The target is prephenate dehydratase, or a portion of it: MPGTPPTRFVYLGPEGTFAEQALRTVPAAEHGTRTPARSVGEALESVRAGDADAALVPMENSIGGAVGVTLDELAEGEPLVITREVILPVEFVLGARPGTPLAAVRSVAAHPQASTQCRGWLHTYLPDAVVVDVLSNGAAAAGAAAGEYDAAICAPVGAARHRLAVLADKIADHPDAVTRFALLSRPGPPPPPTGDDVTSLAVYIAHDRVGALLSVLMELAVRGVNLTRIESRPTGEALGRYVFFLDCTGHVADVRLGEALQGLRRVCADVRFLGSYPRHRWAEGAGERPVPRPPACRTPTTPTRRPGWPGYAPAS

The starting binder is a helical miniprotein of 63 residues: MLLELAKDPRARREVGKIASQNLPKLVEIFRRLLENSEGKEEYYEEIIEDMREIVEEYEEAER

Predicted complex (target, then binder):
């Protein structure tokens, strides 16, 4: 495309993180620029200001749940819309200079959050190695490449960036862990419907929070709109209002979803459209990974018995 | 609203479906709301119990 400037992407940095890895799965980012930001707020502000065209930020991970700073920015800042989601397995690797045998590893560099998530693996396979805390998994990979440490725990993209050999992959203690990323742009037409889409909304509740939650569920239910995610955040307002973040199956162009939005506007103090975008699909040859928001499972791993429900055992 | 659900078995089943599919997060939200109920604990507990019954009815029907 001669004469057209490259699309400018920003992601939550530093380089070598899962956010960079997720961005690299976006086809348009292959030929665009990819710039790290120091925070979610900085990334999103660069898009609002027109210094970048899109930002990739974490929305949710299966271990820690919703990323509160991202939700707060979507609810409180100038409007942005999600145009794509990317779900990435949390697949830490152990990287070392080529030719390093696993048995020779005596030092492992990692960010504390990464080493904590790999604690069981390290105990089992490298019980005598010293874990050295570093500021980022990218710094860990760079240090291993420079010979400062025998190995590093990092994302696969970090190992590739520094040309490390992968001594072990998938070393995280939670093999099903995933992070959901959102690609955010300034408001505009949503991507065209694919037939398998997600619509995200923020609904603002001023009072009677339980009654309002029931009203929200009712407005979706009677129109056959499937709700696949709900999160709540208190707002920073003096009135103590709540925001519910909703993911629904479908596209805003669907009549039933449009009618549901109108119903929600009647029962909520406000409604913000956060985007309609294609549902992430796992690559067939990559193996099956649970996504952070699968359809509800009927297995007994959920708190479906009375001890899990509030009010079953009142505090006093 | 709960009286409306008693009159409309399809709506009741669809509410049960949505709630069942999002149950861990809904229970977490209900717990937080009950903790901040401003003296309405009994009213909120009745609503939460009704939701539990709706969810259990849906889940039983799906077995």
């Amino acid at each position: 495309m001669p004469g057209t400037p490259p699309t400018r992407f920003v992601y939550l940095g530093p380089e070598g993180t899962f956010a960079e890895q997720a961005l690299r799965t976006v086809p348009a980012a292959e030929h665009g620029t990819r710039t790290p930001a120091r925070s979610v707020g900085e990334a999103l502000e660069s898009v609002r200001a027109g210094d970048a065209d899109a930002a990739l930020v974490p929305m949710e991970n299966s271990i820690g749940g919703a990323v509160g700073v991202t939700l707060d920015e979507l609810a409180e800042g100038e409007p942005l819309v999600i145009t794509r989601e990317v779900i990435l397995p949390v697949e830490f690797v152990l990287g070392a200079r080529p030719g390093t045998p696993l048995a020779a590893v005596r030092s492992v560099a990692a960010h504390p959050q990464a080493s904590t998530q790999c604690r069981g693996w390290l105990h089992t396979y490298l019980p005598d190695a010293v874990v050295v805390d570093v500021l980022s998994n990218g710094a860990a990979a760079a240090g291993a490449a420079a010979g400062e440490y025998d190995a590093a725990i990092c994302a696969p993209v970090g190992a590739a960036r520094h040309r490390l050999a992968v001594l072990a992959d998938k070393i995280a203690d939670h093999p099903d862990a995933v992070t959901r990323f959102a690609l955010l742009s300034r408001p505009g037409p949503p991507p065209p419907p694919t037939g398998d889409d997600v619509t995200s909304l923020a609904v603002y509740i001023a009072h009677d929070r339980v009654g309002a939650l029931l009203s929200v569920l009712m407005e979706l239910a009677v129109r056959g709109v499937n709700l696949t995610r709900i999160e709540s955040r208190p707002t920073g307002e003096a009135l103590g209002r709540y925001v519910f973040f909703l993911d629904c199956t479908g596209h805003v162009a669907d009549v039933r979803l449009g009618e549901a939005l109108q119903g929600l506007r009647r029962v909520c103090a406000d409604v913000r459209f956060l985007g309609s975008y294609p549902r992430h699909r796992w690559a067939e040859g990559a193996g099956e990974r649970p996504v952070p928001r699968p359809p509800a499972c009927r297995t007994p791993t959920t708190p479906t018995r009375r001890p899990g429900w509030p009010g079953y055992a009142p505090a006093s | 609203m709960l009286l409306e659900l008693a009159k409309d078995p399809r709506a009741r089943r669809e509410v049960g479906k949505i709630a069942s599919q999002n149950l861990p997060k809904l229970v977490e939200i209900f717990r937080r709301l009950l903790e901040n109920s401003e003296g309405k604990e009994e009213y909120y507990e009745e609503i939460i119990e009704d939701m539990r019954e709706i969810v259990e009815e849906y889940e039983e029907a799906e077995r």

The site pairs a largely nonpolar target helix, bearing L213, L214, L217, M218 and A221, with a loop and strand running from G224 to S232. The binder lays its second helix along both. In the starting model it also touches the target's proline-rich tail, chiefly at W309 and P310.

None of these binders has been made or tested, so all structures and binding effects are predictions. Each mutation is judged against the working design, the best sequence up to that point.

## Design 1: K25->T

According to the model, K25->T probably lowers affinity for the target. Binder K25 lies against target E231 and forms a salt bridge with it. Threonine has neither the charge nor the reach to do the same, which may explain the loss, although the variant cannot be placed reliably. K25 stays.

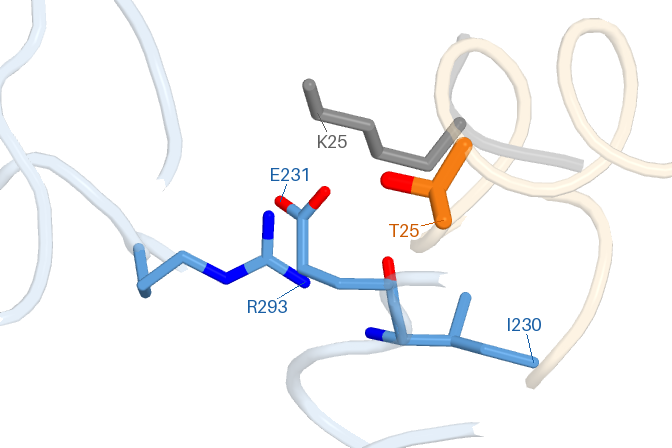
K25->T is overlaid on the earlier pose, with the old side chain in gray, the new one in orange, and target I230, E231 and R293 in blue. Only one of the repeated predictions is pictured each time, with dashes for its possible hydrogen bonds; the description keeps to bonds found in a majority of the models.

## Design 2: L34->G

Put simply, L34->G is predicted to make the binder hold the target less tightly. Binder L34, in the second helix, rests on target P310. Glycine has no side chain to cover the proline ring, so a support for this pose is plausibly lost. The variant's own position is uncertain, and it is set aside.

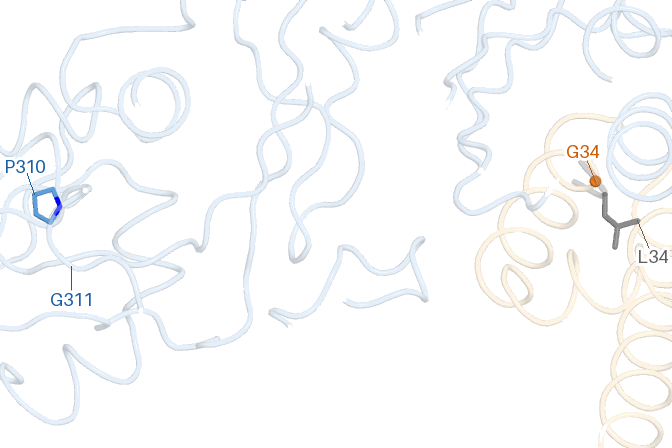
L34->G is shown with target P310 and G311.

## Design 3: L23->Q

Introduced into the working design, L23->Q loosens predicted binding. Binder L23 meets the indole ring of target W309, a natural partner for leucine. The variant yields no dependable pose, but burying glutamine's polar amide there would probably be costly. Leucine is retained.

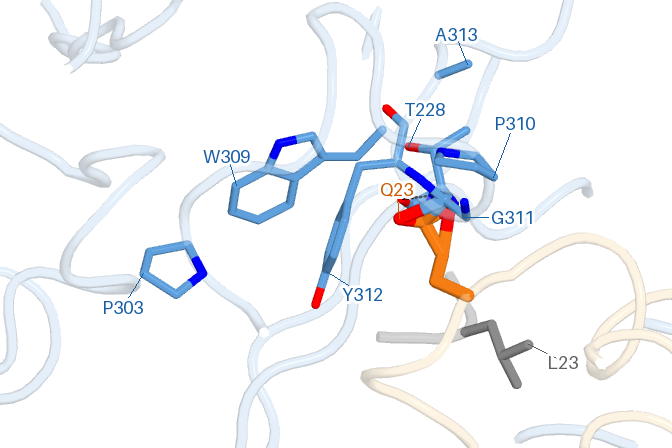
L23->Q appears with target residues including T228, P303, W309 and Y312.

## Design 4: R52->I

The R52->I variant is expected to bind the target less well. Binder R52 reaches target W309 from the third helix. Arginine's long chain and flat guanidinium group can lie along an aromatic ring, whereas isoleucine may fall short. The model leaves the new contacts unresolved, and the mutation is dropped.

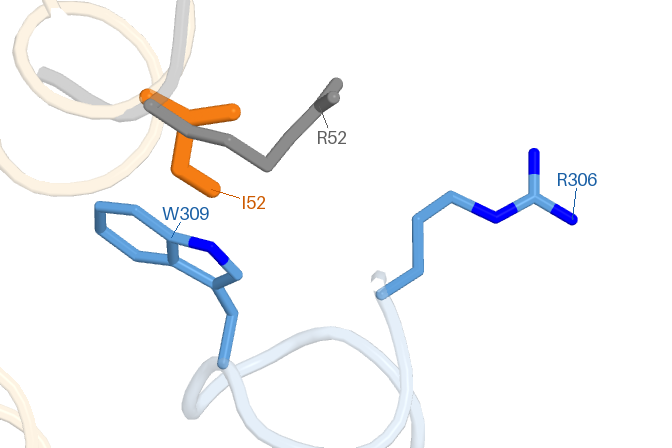
R52->I is superimposed on the earlier pose beside target R306 and W309.

## Design 5: L33->Y

The computed outcome of L33->Y is a less stable complex. Binder L33, late in the second helix, fits against target R209 and V210. Tyrosine's larger, rigid ring and its hydroxyl may be hard to accommodate, though there is no trustworthy pose to confirm a clash. L33 remains.

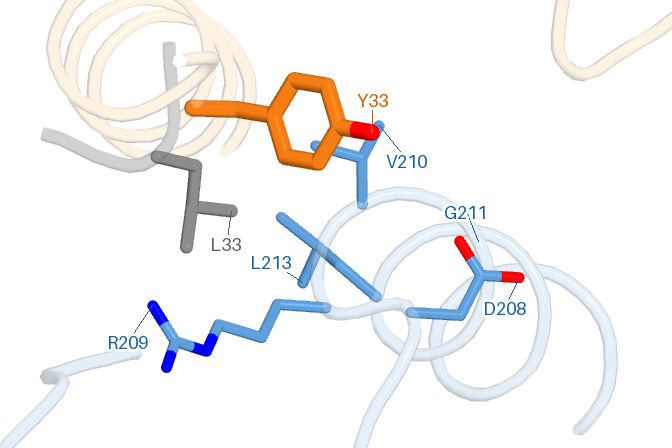
L33->Y is laid onto the earlier pose near target R209, V210 and L213.

## Design 6: I29->D

For I29->D, the predicted effect on binding is unfavorable. Binder I29 sits against I230 and S232 of the target strand. Aspartate offers less nonpolar surface and carries a charge that resists burial, a likely reason for the decline. Its placement is unclear, and isoleucine is kept.

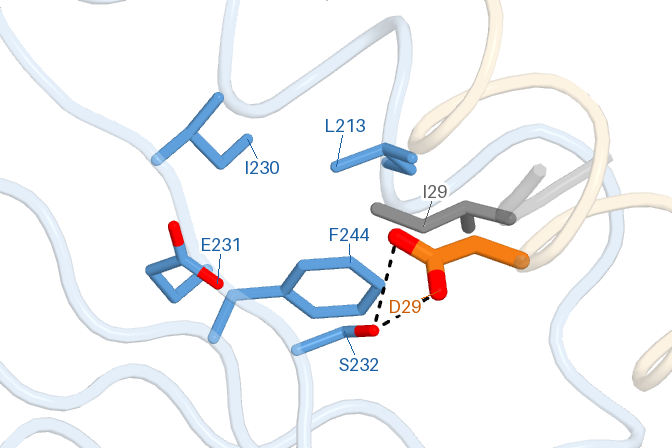
I29->D is shown among target L213, I230, S232 and F244.

## Design 7: E59->L

By the model's estimate, E59->L probably reduces affinity. Binder E59, in the third helix, has no consistent partner on the target, and the variant settles into no convincing pose. The contacts therefore do not explain the result. The working design is unchanged.

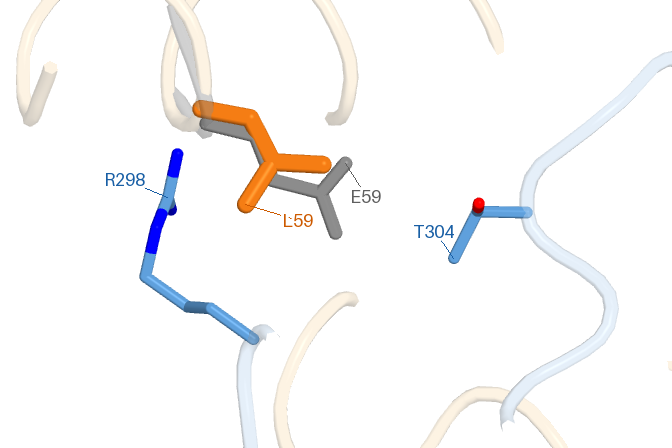
E59->L is overlaid on the earlier pose with target R298 and T304.

## Design 8: F30->L

In short, F30->L is expected to weaken the binder's grip. Binder F30 touches both L213 on the target helix and W309 and P310 on the tail. Leucine is also hydrophobic but may be too small to span these surfaces, an inference made without a reliable structure of the variant. Phenylalanine stays.

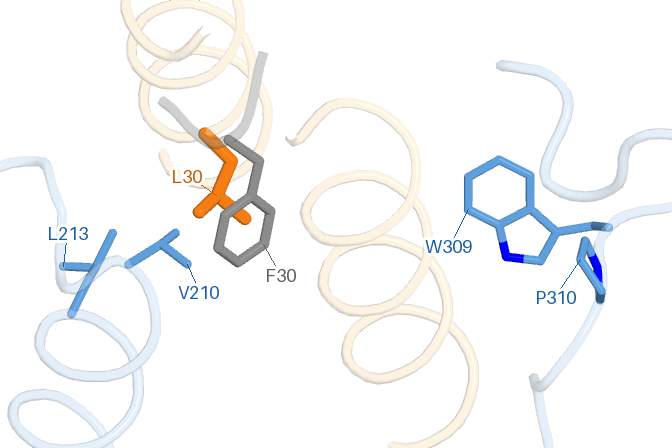
F30->L appears beside target V210, L213, W309 and P310.

## Design 9: E14->N

Built into the working design, E14->N tightens predicted binding. Binder E14, early in the second helix, simply rests against target A221. Asparagine keeps that contact and adds a hydrogen bond to the A221 backbone. Its amide can donate to a carbonyl oxygen, which a charged glutamate cannot do.

The pose also shifts. Binder A11 now meets target V222, while binder K17 touches target N226 and binder Q21 hydrogen-bonds to it. Binder M1 loses target S215 and M218, and binder I18 loses target L220. The gain may reflect both the new bond and the new seating. E14->N is carried forward.

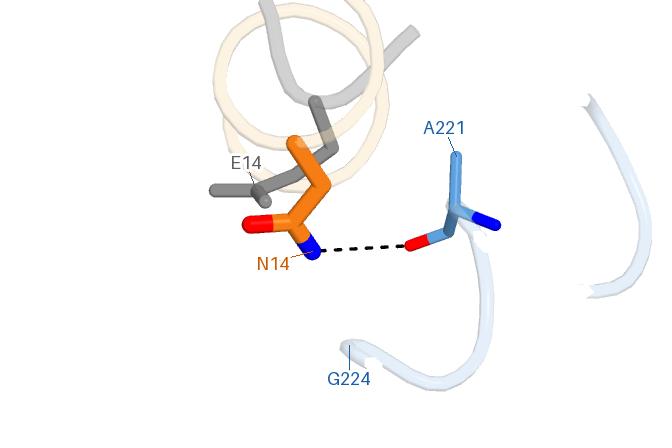
E14->N is shown with target A221 and G224.

## Design 10: Q21->S

The Q21->S variant binds about as well as the working design in the model. Binder Q21 hydrogen-bonds to target N226, whereas the shorter serine makes no lasting contact. The bond seems to be worth little, perhaps because water can satisfy both amides. Q21 is retained.

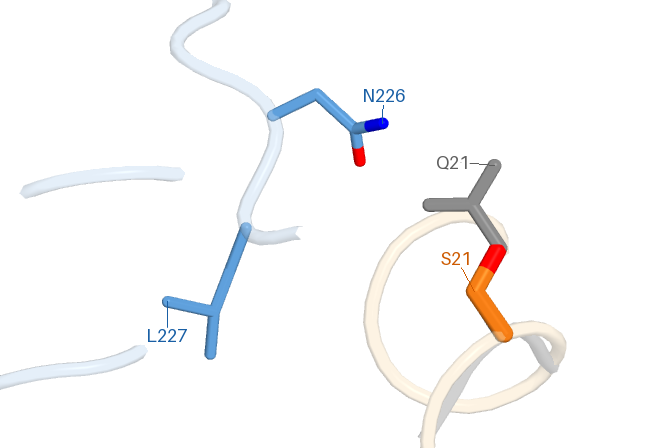
Q21->S appears next to target N226 and L227.

## Design 11: V15->F

The predicted outcome of V15->F is a far more stable complex. In the working design, binder V15 contacts only target A221. Phenylalanine extends across target L217, M218 and A221, probably filling space that valine leaves open on this nonpolar helix face.

Nearby, binder I18 regains target L220, binder L26 gains contact with target L217, and binder N22 forms a hydrogen bond to the backbone of target R229. The working design now carries E14->N + V15->F.

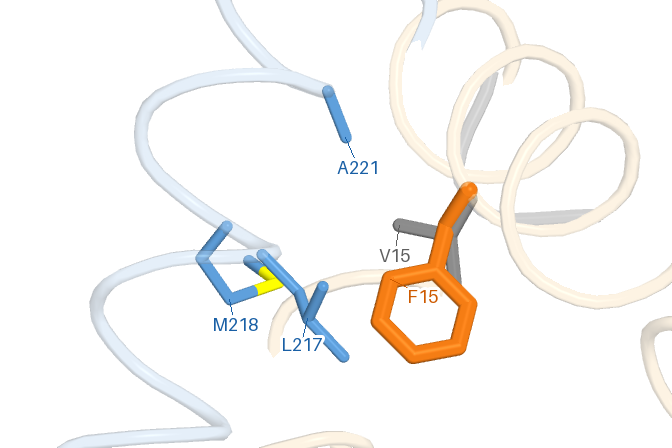
V15->F is shown against target L217, M218 and A221.

## Design 12: L2->Y

For L2->Y, the computed effect on binding is negligible. Binder L2, in the first helix, only grazes target L214, while tyrosine makes fuller contact. Binder F15, F30 and K40 gain target L214, L217 and V210, respectively. However, binder F30 leaves target V210 and L214, and binder L33 leaves target R209. These exchanges may cancel, and the mutation is not adopted.

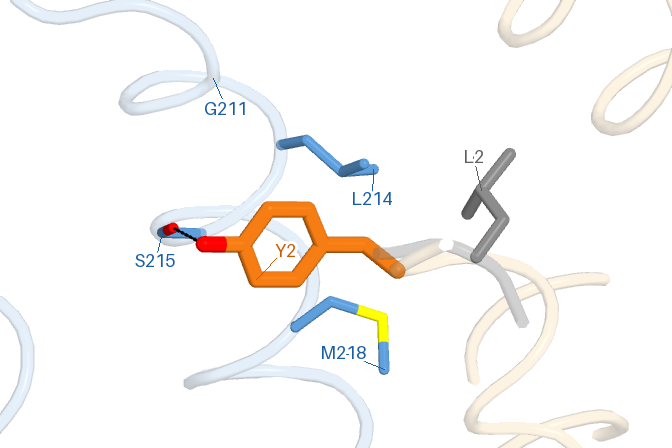
L2->Y appears with target G211, L214, S215 and M218.

## Design 13: L34->G

According to the model, L34->G probably raises the affinity of the current working design. Neither leucine nor glycine here holds a steady contact with the target. Elsewhere, binder F15 trades target M218 for L214, binder F30 trades target V210 for L217, and binder K40 reaches target V210. Binder K25 loses its packing against target E231 but keeps the salt bridge.

The same mutation is unfavorable in design 2, where the leucine rests on target P310. With that contact absent, removing the side chain presumably costs less. The benefit is harder to explain: glycine may let the helix adjust, but similar rearrangements bring no gain in design 12. L34->G joins the working design.

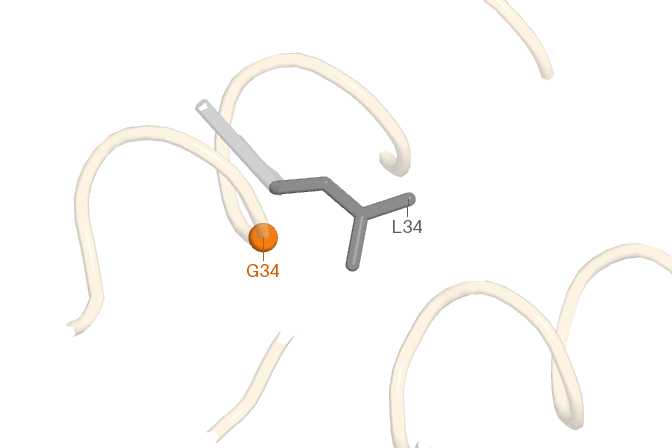
L34->G is shown with no target residue near enough to draw.

## Design 14: R32->T

Put simply, R32->T is predicted to leave the binder holding about as tightly as before. Binder R32 makes a hydrogen bond to target S232 and a salt bridge with target E237, and threonine keeps neither. These interactions may barely repay the cost of desolvating and ordering a long, charged side chain. R32 stays.

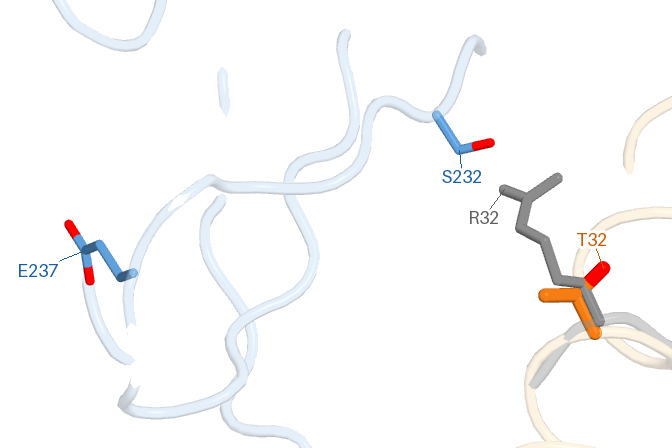
R32->T appears beside target S232 and E237.

## What the predictions favor

The best design overall carries E14->N + V15->F + L34->G. Its interface is modelled with confidence, and its predicted binding is far better than that of the start.

Its sequence is: MLLELAKDPRARRNFGKIASQNLPKLVEIFRRLGENSEGKEEYYEEIIEDMREIVEEYEEAER

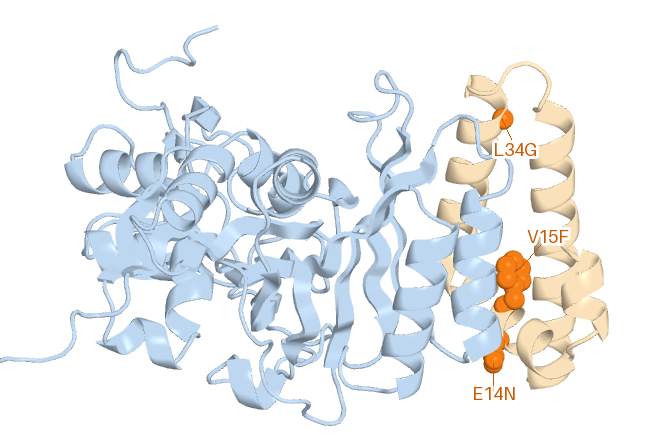
The whole complex shows the target in pale blue and the binder in pale orange, with orange spheres marking E14->N + V15->F + L34->G.

The predictions favor broad nonpolar coverage of the target helix from L213 to A221. The largest gain comes from an aromatic ring at binder position 15. Binder I18, L26, I29, F30 and L33 continue this hydrophobic face, which also covers target I230 and F244. In the starting background, aspartate at 29, the smaller leucine at 30 and the bulkier tyrosine at 33 are all disfavored.

Around this core, the best design hydrogen-bonds to the target backbone, from binder N14 to target A221 and from binder N22 to target L227. Lysine is preferred to threonine at binder position 25, opposite target E231, whereas the polar contacts of binder Q21 and R32 each appear dispensable.

Mutations at binder positions 23, 34 and 52 lower predicted affinity while those residues touch the target's tail, yet the final interface does not include the tail. The predictions thus favor keeping side chains that support the current pose, and they favor glycine at position 34 only in the background where leucine no longer meets the target.